# Tuning an antibody Fv against a DUF503 protein

The starting design is an antibody Fv with a heavy chain (HC) and a light chain (LC), modelled against a DUF503 domain-containing protein from Bacillota. All structures and effects here are computed predictions, and real binding may differ.

Target: MKHRLGLLSLELHFPLAHSLKDKRAIVKSLIAKIRGRFNVSVAEVGHQEVWQRARIVIAVVSGNALEVEKTFAAITNFVESALAEGTILDATEELF

Starting design: VH: EVQLVESGGGLIQPGGSLRLSCAASGFSFNRAYMSWVRQAPGKGLEWVSVIFLGGRTDYADSVKGRFTISRDNSKNTLYLQMSSLRAEDTAVYYCARIYDRALAYWGQGTMVTVSS VL: DIQMTQSPFTLSASVGDRVTITCRASQSISNRLNWYQQKPGKAPKLLIYAASELQSGVPSRFSGSESGTDFTLTISSLQPEDFATYYCQQSLKYPFTFGQGTKVEIK

Predicted starting complex, target first:
Amino acid sequence: MKHRLGLLSLELHFPLAHSLKDKRAIVKSLIAKIRGRFNVSVAEVGHQEVWQRARIVIAVVSGNALEVEKTFAAITNFVESALAEGTILDATEELF
Amino acid sequence: EVQLVESGGGLIQPGGSLRLSCAASGFSFNRAYMSWVRQAPGKGLEWVSVIFLGGRTDYADSVKGRFTISRDNSKNTLYLQMSSLRAEDTAVYYCARIYDRALAYWGQGTMVTVSS
Amino acid sequence: DIQMTQSPFTLSASVGDRVTITCRASQSISNRLNWYQQKPGKAPKLLIYAASELQSGVPSRFSGSESGTDFTLTISSLQPEDFATYYCQQSLKYPFTFGQGTKVEIK
């Protein structure tokens, strides 16, 4: 196997978001920071109309599974440090 | 059924080292924030440490540099490596699962006594 | 660090009484406050999270409320099994910090 595709799904909670505008600004900023720091594709895929929730999915391709896992650990750590008063409720990884 | 079972407590002299273990079952351990909380005899609760989903860790100032939290997802086990132990570290140590920043599930605790 | 000041330290009440325990945060913590119950010789048990949300399996006589940095745990009608020590805990920032505890004694 010469390549692996990985998907990381993060379920996010922002209890201090007081509007969809607030939540969307937080998510947009987070996505931009992930793209700026990591060579990945990332999109918001769930809870678009919920003030305090978002689901984002991150995709990475690499030559081996260990590099995918290291990248997802690094992204998860980054997201946890970048969320001021938010939190990750659930994180799932799929490898293809 | 979520279960957390701590072990490894005991009597140790000041300056010594001890490793606590917490065996977890009944939930997806690799997708959980895990924490240690302690309680000195007759006293209140003190948060000790957390391990995040990506492996990042954080500690109370009172233990920073002396304690190390770690996990082995293949064994569903959380660890607390304690070194340079002091009398004030004497406590029951609880393993806990954090969900949405609440300590939602707790083990029974294991007693650590640091005494000359 | 965010300090949590809990009162009273000890409370004596009769079965059926309405019991109120208060907790004050040293700064704004939004609704990031949890309440725990601990019986002698046992681990703490989560009662309330996010200031007012009742944990699954907790009797409805327990409730939580907030006003600014003041948080209140109320037991609407005290039962014999509610003899315990109660702790508040802020979860806005690490380190998580707890109140000193309130021991509820039933008479």

Numbering runs sequentially along each chain, and residues without an HC or LC label belong to the target. The HC's CDR-H2 loop lies against the helix bearing N77 and E80, while CDR-H3 meets the strand residues H13 and L89. In CDR-H1, HC R31 forms a salt bridge with D90. The LC reaches the loop residues P15, L16 and E85.

Each trial is compared with the parent sequence, the best design up to that point.

## Trial 1: HC L103F and LC N31I

HC L103, in CDR-H3, has no steady target contact, and LC N31, in CDR-L1, only grazes P15. Together, these substitutions yield a tighter predicted binder, and both carry forward.

LC I31 packs against P15 and L16, while HC F103 still has no steady contact. Elsewhere, HC R31 loses its D90 salt bridge and HC Y33 its packing on I88. Isoleucine plausibly suits the nonpolar loop, but neither substitution is tested alone.

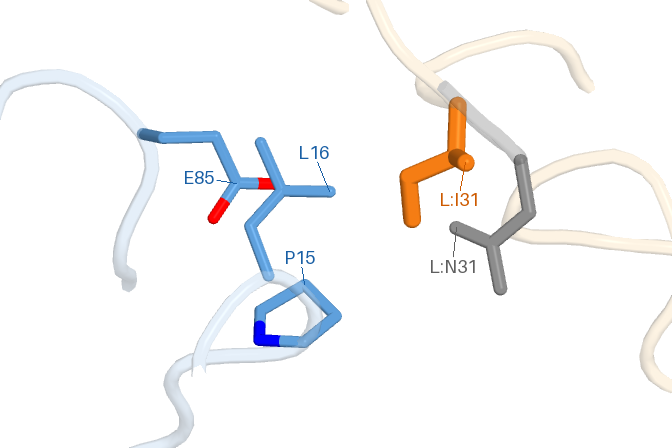
LC N31I beside P15, L16 and E85, with the old side chain gray, the new one orange and target residues blue. These views use one predicted model apiece and draw its polar contacts as dashes; the text counts only contacts that most of the models share.

## Trial 2: HC R56A

HC R56, in CDR-H2, lightly brushes N77 and E80. The binding outlook for alanine is strongly negative.

The variant has no reliable pose. Such light contacts hardly explain this, though arginine's charge may matter near acidic E80.

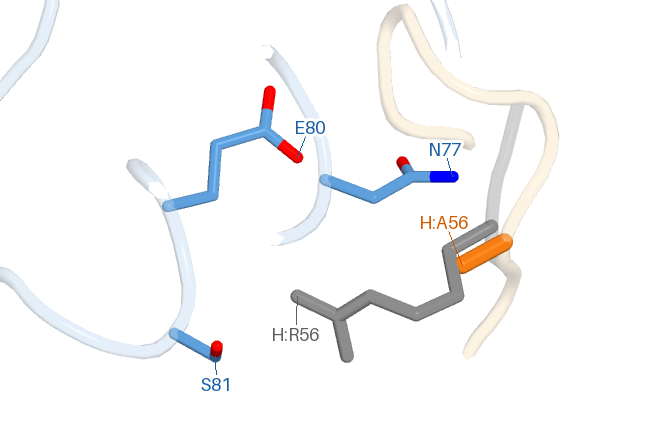
HC R56A on the parent's pose, with N77, E80 and S81.

## Trial 3: HC G55S and HC Y99G

HC G55 just reaches N77, and HC Y99 packs against L89. If the binder takes on both substitutions, its engagement will likely be severely impaired.

No convincing complex emerges. Losing the ring could uncover L89, or serine could strain a turn that needs glycine, and the trial cannot separate the two.

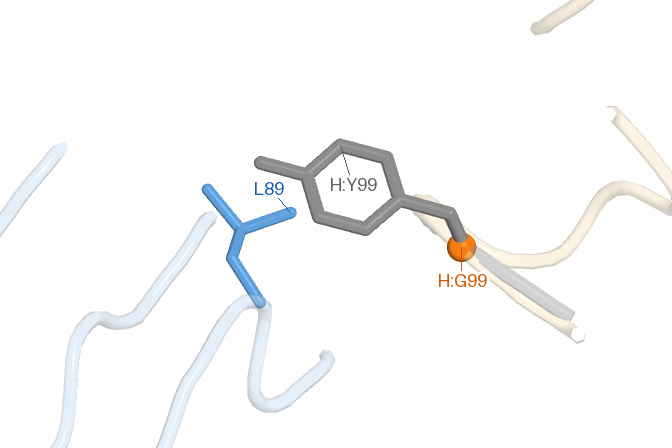
HC Y99G on the parent's pose, with L89.

## Trial 4: HC F52L

HC F52 rests against E80 on the helix. Leucine here yields a looser predicted binder.

Its placement on the target is uncertain. A flat ring may cover the glutamate's carbon chain better than branched leucine does.

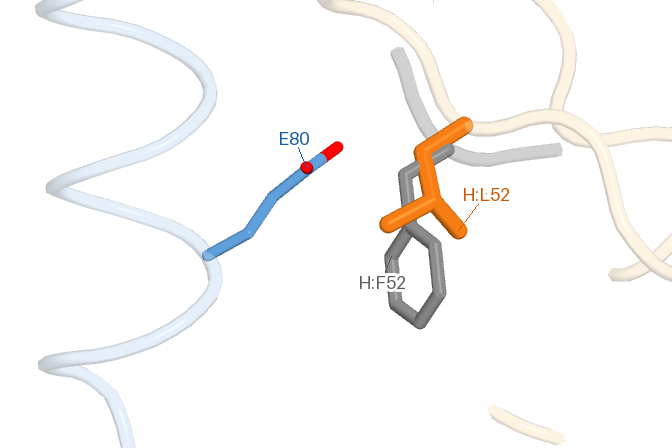
HC F52L beside E80.

## Trial 5: HC R31T and HC L53Y

HC R31 packs against A91. HC L53 packs against I88 and hydrogen-bonds to E80 through its backbone. The pair's binding outlook is strongly negative.

The model finds no dependable pose. Removing a positive charge near D90 or crowding I88 could each be responsible.

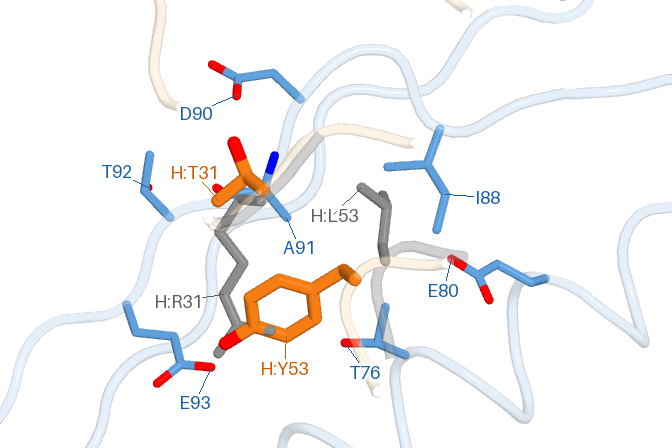
HC L53Y and HC R31T on the parent's pose, with residues including E80, I88, D90 and A91.

## Trial 6: HC Y33M and LC R32A

HC Y33 packs against and hydrogen-bonds to E80, while LC R32 hydrogen-bonds to the E85 backbone. With both substituted, engagement will likely be greatly weakened.

The complex is no longer well defined. Neither new side chain can replace the old hydrogen bond, but their separate costs are unknown.

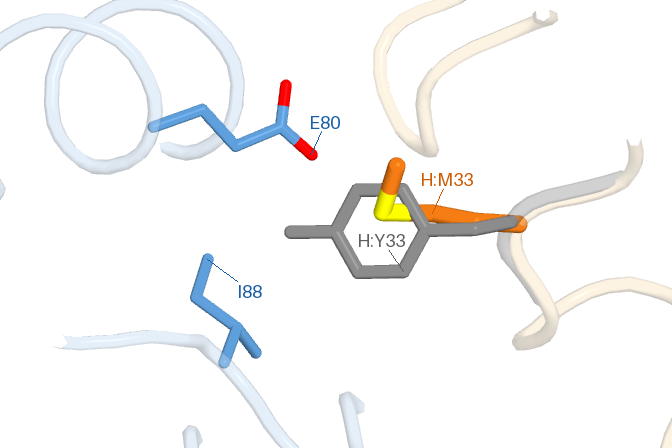
HC Y33M on the parent's pose, with E80 and I88.

## Trial 7: HC L53A

HC L53, which contacts E80 and I88, now changes alone. Alanine yields a much looser predicted binder.

No clear pose remains. Alanine can still make a backbone hydrogen bond, so lost packing against I88 is the likelier cause.

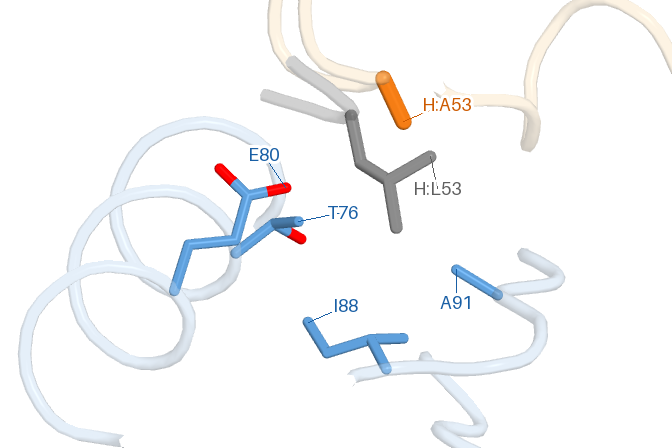
HC L53A on the parent's pose, with T76, E80, I88 and A91.

## Trial 8: HC L53F

The leucine against I88 next becomes a larger, aromatic residue. The binding outlook is negative.

HC F53 packs against L8, A91 and E93, giving up the E80 hydrogen bond and the I88 contact, while HC R56 gains packing on N77. The ring apparently fits leucine's spot poorly and settles elsewhere.

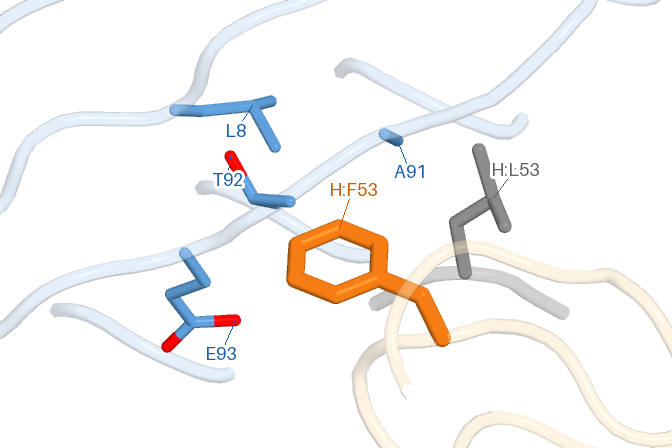
HC L53F with L8, A91, T92 and E93, the parent binder overlaid on the variant's pose.

## Trial 9: HC L53K

Lysine replaces the same leucine beside E80 and I88. Engagement will likely be badly impaired.

The model cannot place this variant with confidence. Although E80 and D90 are nearby, the position seems to need a nonpolar side chain of leucine's size and shape.

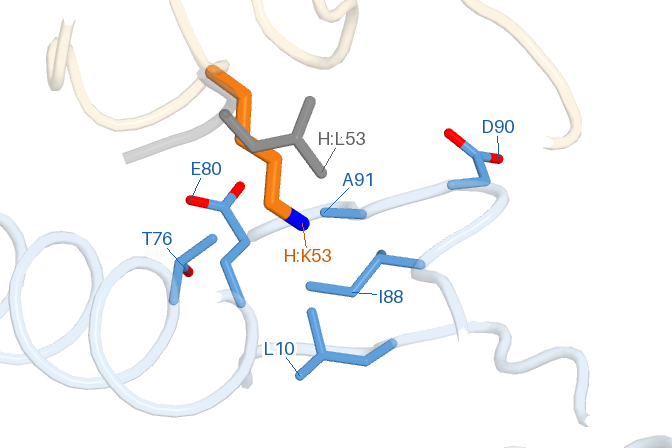
HC L53K on the parent's pose, with residues including E80, I88 and D90.

## Trial 10: HC Y99F

HC Y99 packs against L89, and this substitution removes only its hydroxyl. It yields a binder predicted to be about equivalent to the parent sequence, so tyrosine stays.

HC F99 keeps the L89 contact, and HC R101 and LC L92 gain packing on E85. The ring appears to be the useful part.

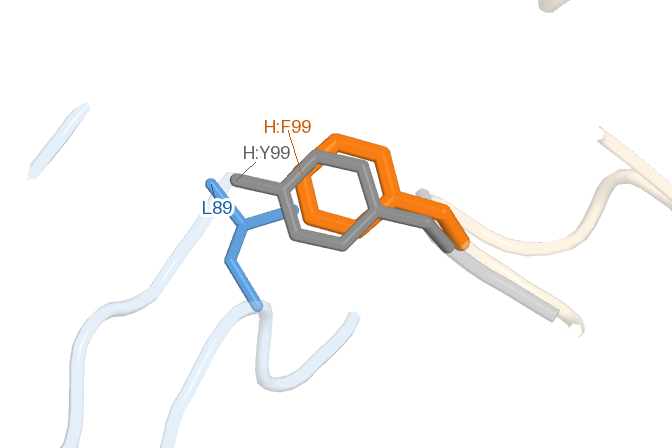
HC Y99F beside L89.

## Trial 11: HC R101Q

HC R101, in CDR-H3, hydrogen-bonds to the backbone of A84 and G86. The binding outlook for glutamine is strongly negative.

There is no trustworthy pose. Shorter and uncharged, glutamine probably cannot bridge the backbone carbonyls as arginine does.

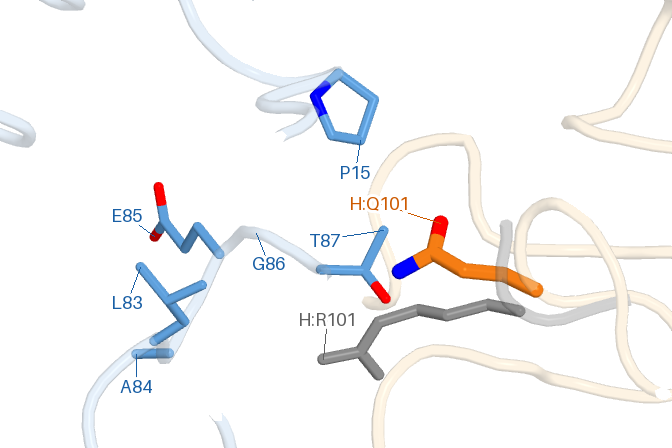
HC R101Q with residues including A84, E85 and G86.

## Trial 12: LC R32F

LC R32 hydrogen-bonds to the E85 backbone. With phenylalanine, engagement will likely be enhanced, and the substitution joins the parent sequence.

LC F32 packs against P15, L16 and E85, while LC I31 loses touch with P15. HC R31 regains its D90 salt bridge, and HC R101 packs on E85. Covering the nonpolar patch seems worth more than the lost hydrogen bond.

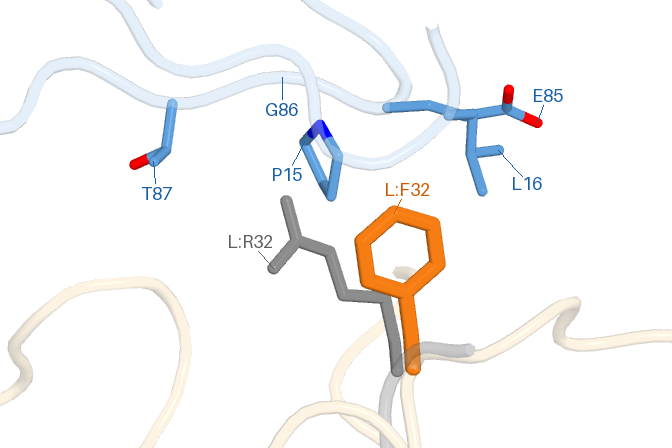
LC R32F with P15, L16, E85, G86 and T87.

## Trial 13: LC S30R

LC S30 makes only glancing contact with L16. Arginine yields a tighter predicted binder and is kept.

LC R30 packs against L16 and E85 and forms a salt bridge with E85. Its length probably lets it cover the leucine while bringing a positive charge to the glutamate.

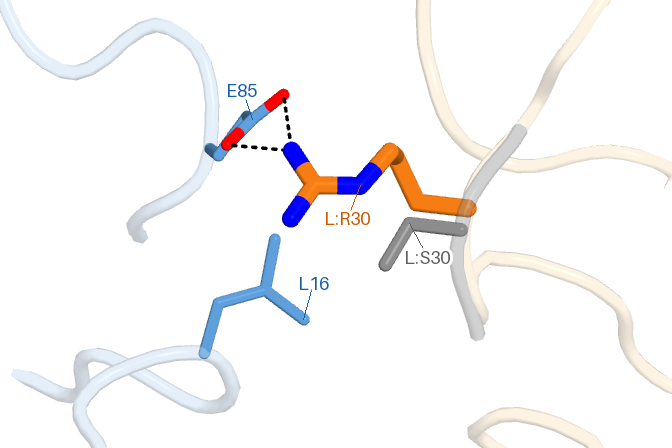
LC S30R beside L16 and E85.

## Trial 14: HC A102R

HC A102, in CDR-H3, has no steady contact with the target. The binding outlook for arginine is positive, and it carries forward.

HC R102 makes no steady contact either, although HC D100 gains packing on T87. The effect may be indirect, through loop shape, but the contacts leave it unexplained.

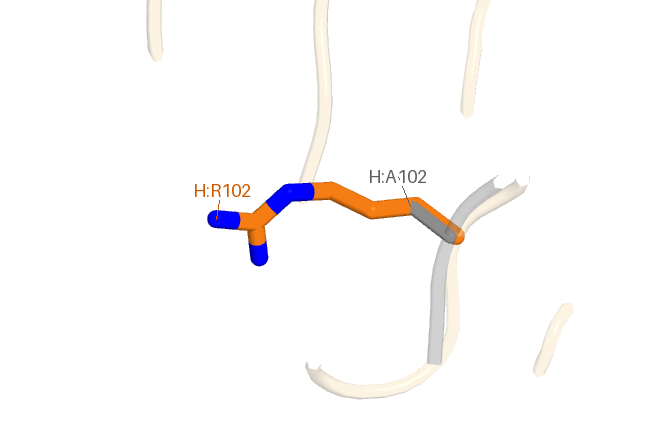
HC A102R, with no target residue close enough to draw.

## Trial 15: HC R56A

This substitution returns in the updated parent sequence, where HC R56 has a backbone hydrogen bond to N77. Engagement will likely be severely impaired.

Again, no reliable pose forms. Alanine retains the backbone, which suggests that the arginine side chain contributes charge or supports the loop.

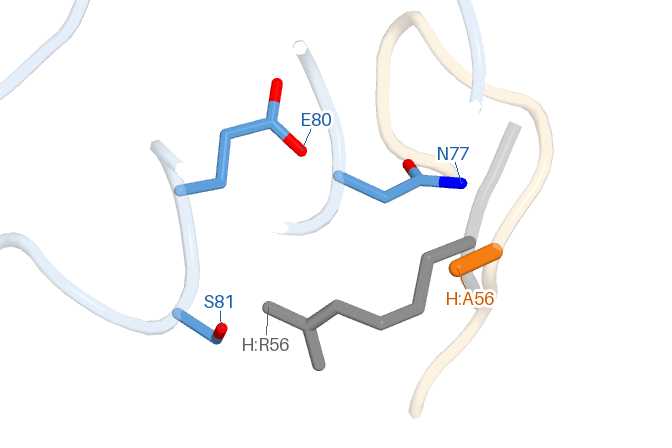
HC R56A on the parent's pose, with N77, E80 and S81.

## Trial 16: HC S28T

HC S28, in CDR-H1, makes no lasting target contact. Threonine yields a predicted binder on a par with the parent sequence and is not kept.

HC T28 also stays off the target, so its extra methyl group probably has little to act on.

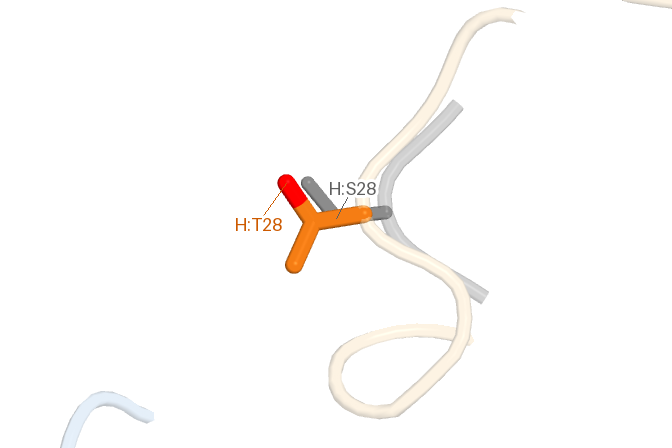
HC S28T, with no target residue close enough to draw.

## Trial 17: LC R30K

LC R30 packs against L16 and forms a salt bridge with E85. The binding outlook for lysine is neutral, so arginine stays.

LC K30 keeps the salt bridge and packs against both residues. Either long, positive side chain appears to serve.

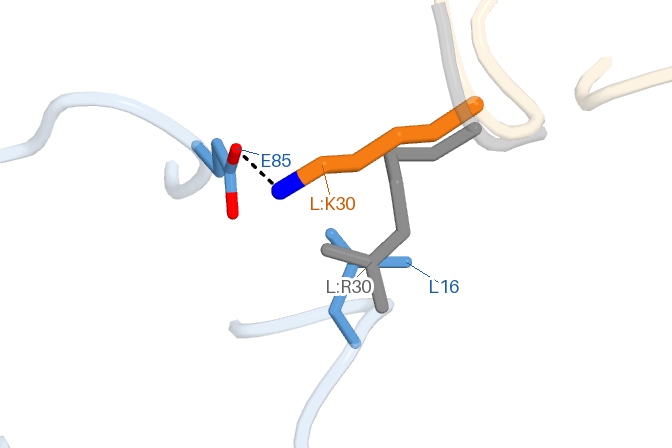
LC R30K beside L16 and E85.

## What this target wants

The best design carries HC A102R, HC L103F, LC S30R, LC N31I and LC R32F. It is predicted to bind far better than the start, with a confidently modelled interface.

Final design: VH: EVQLVESGGGLIQPGGSLRLSCAASGFSFNRAYMSWVRQAPGKGLEWVSVIFLGGRTDYADSVKGRFTISRDNSKNTLYLQMSSLRAEDTAVYYCARIYDRRFAYWGQGTMVTVSS VL: DIQMTQSPFTLSASVGDRVTITCRASQSIRIFLNWYQQKPGKAPKLLIYAASELQSGVPSRFSGSESGTDFTLTISSLQPEDFATYYCQQSLKYPFTFGQGTKVEIK

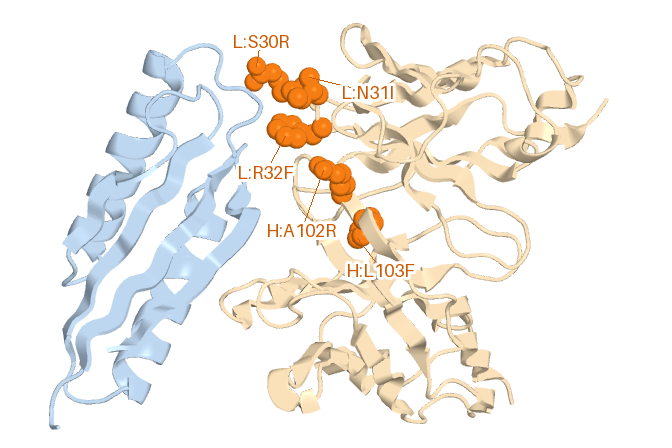
The final complex, with the target pale blue, the binder pale orange and side chains that differ from the start as orange spheres.

At the helix and neighboring I88, the predictions favor HC F52 against E80, leucine at HC 53 and arginine at HC 56. HC Y33 on E80 and HC R31 on D90 complete this side, though neither is tested alone.

In CDR-H3, they favor tyrosine or phenylalanine at HC 99 over L89, and HC R101 for the A84 and G86 backbone. HC D100, never varied, hydrogen-bonds to H13. Arginine is also preferred at HC 102, for unclear reasons.

Around P15, L16 and E85, they favor phenylalanine at LC 32 and arginine or lysine at LC 30, with LC I31 adding nonpolar contact.

The predictions argue against shortening HC R56 or HC R101, swapping the HC F52 ring for leucine, and putting a smaller, aromatic or charged side chain at HC 53.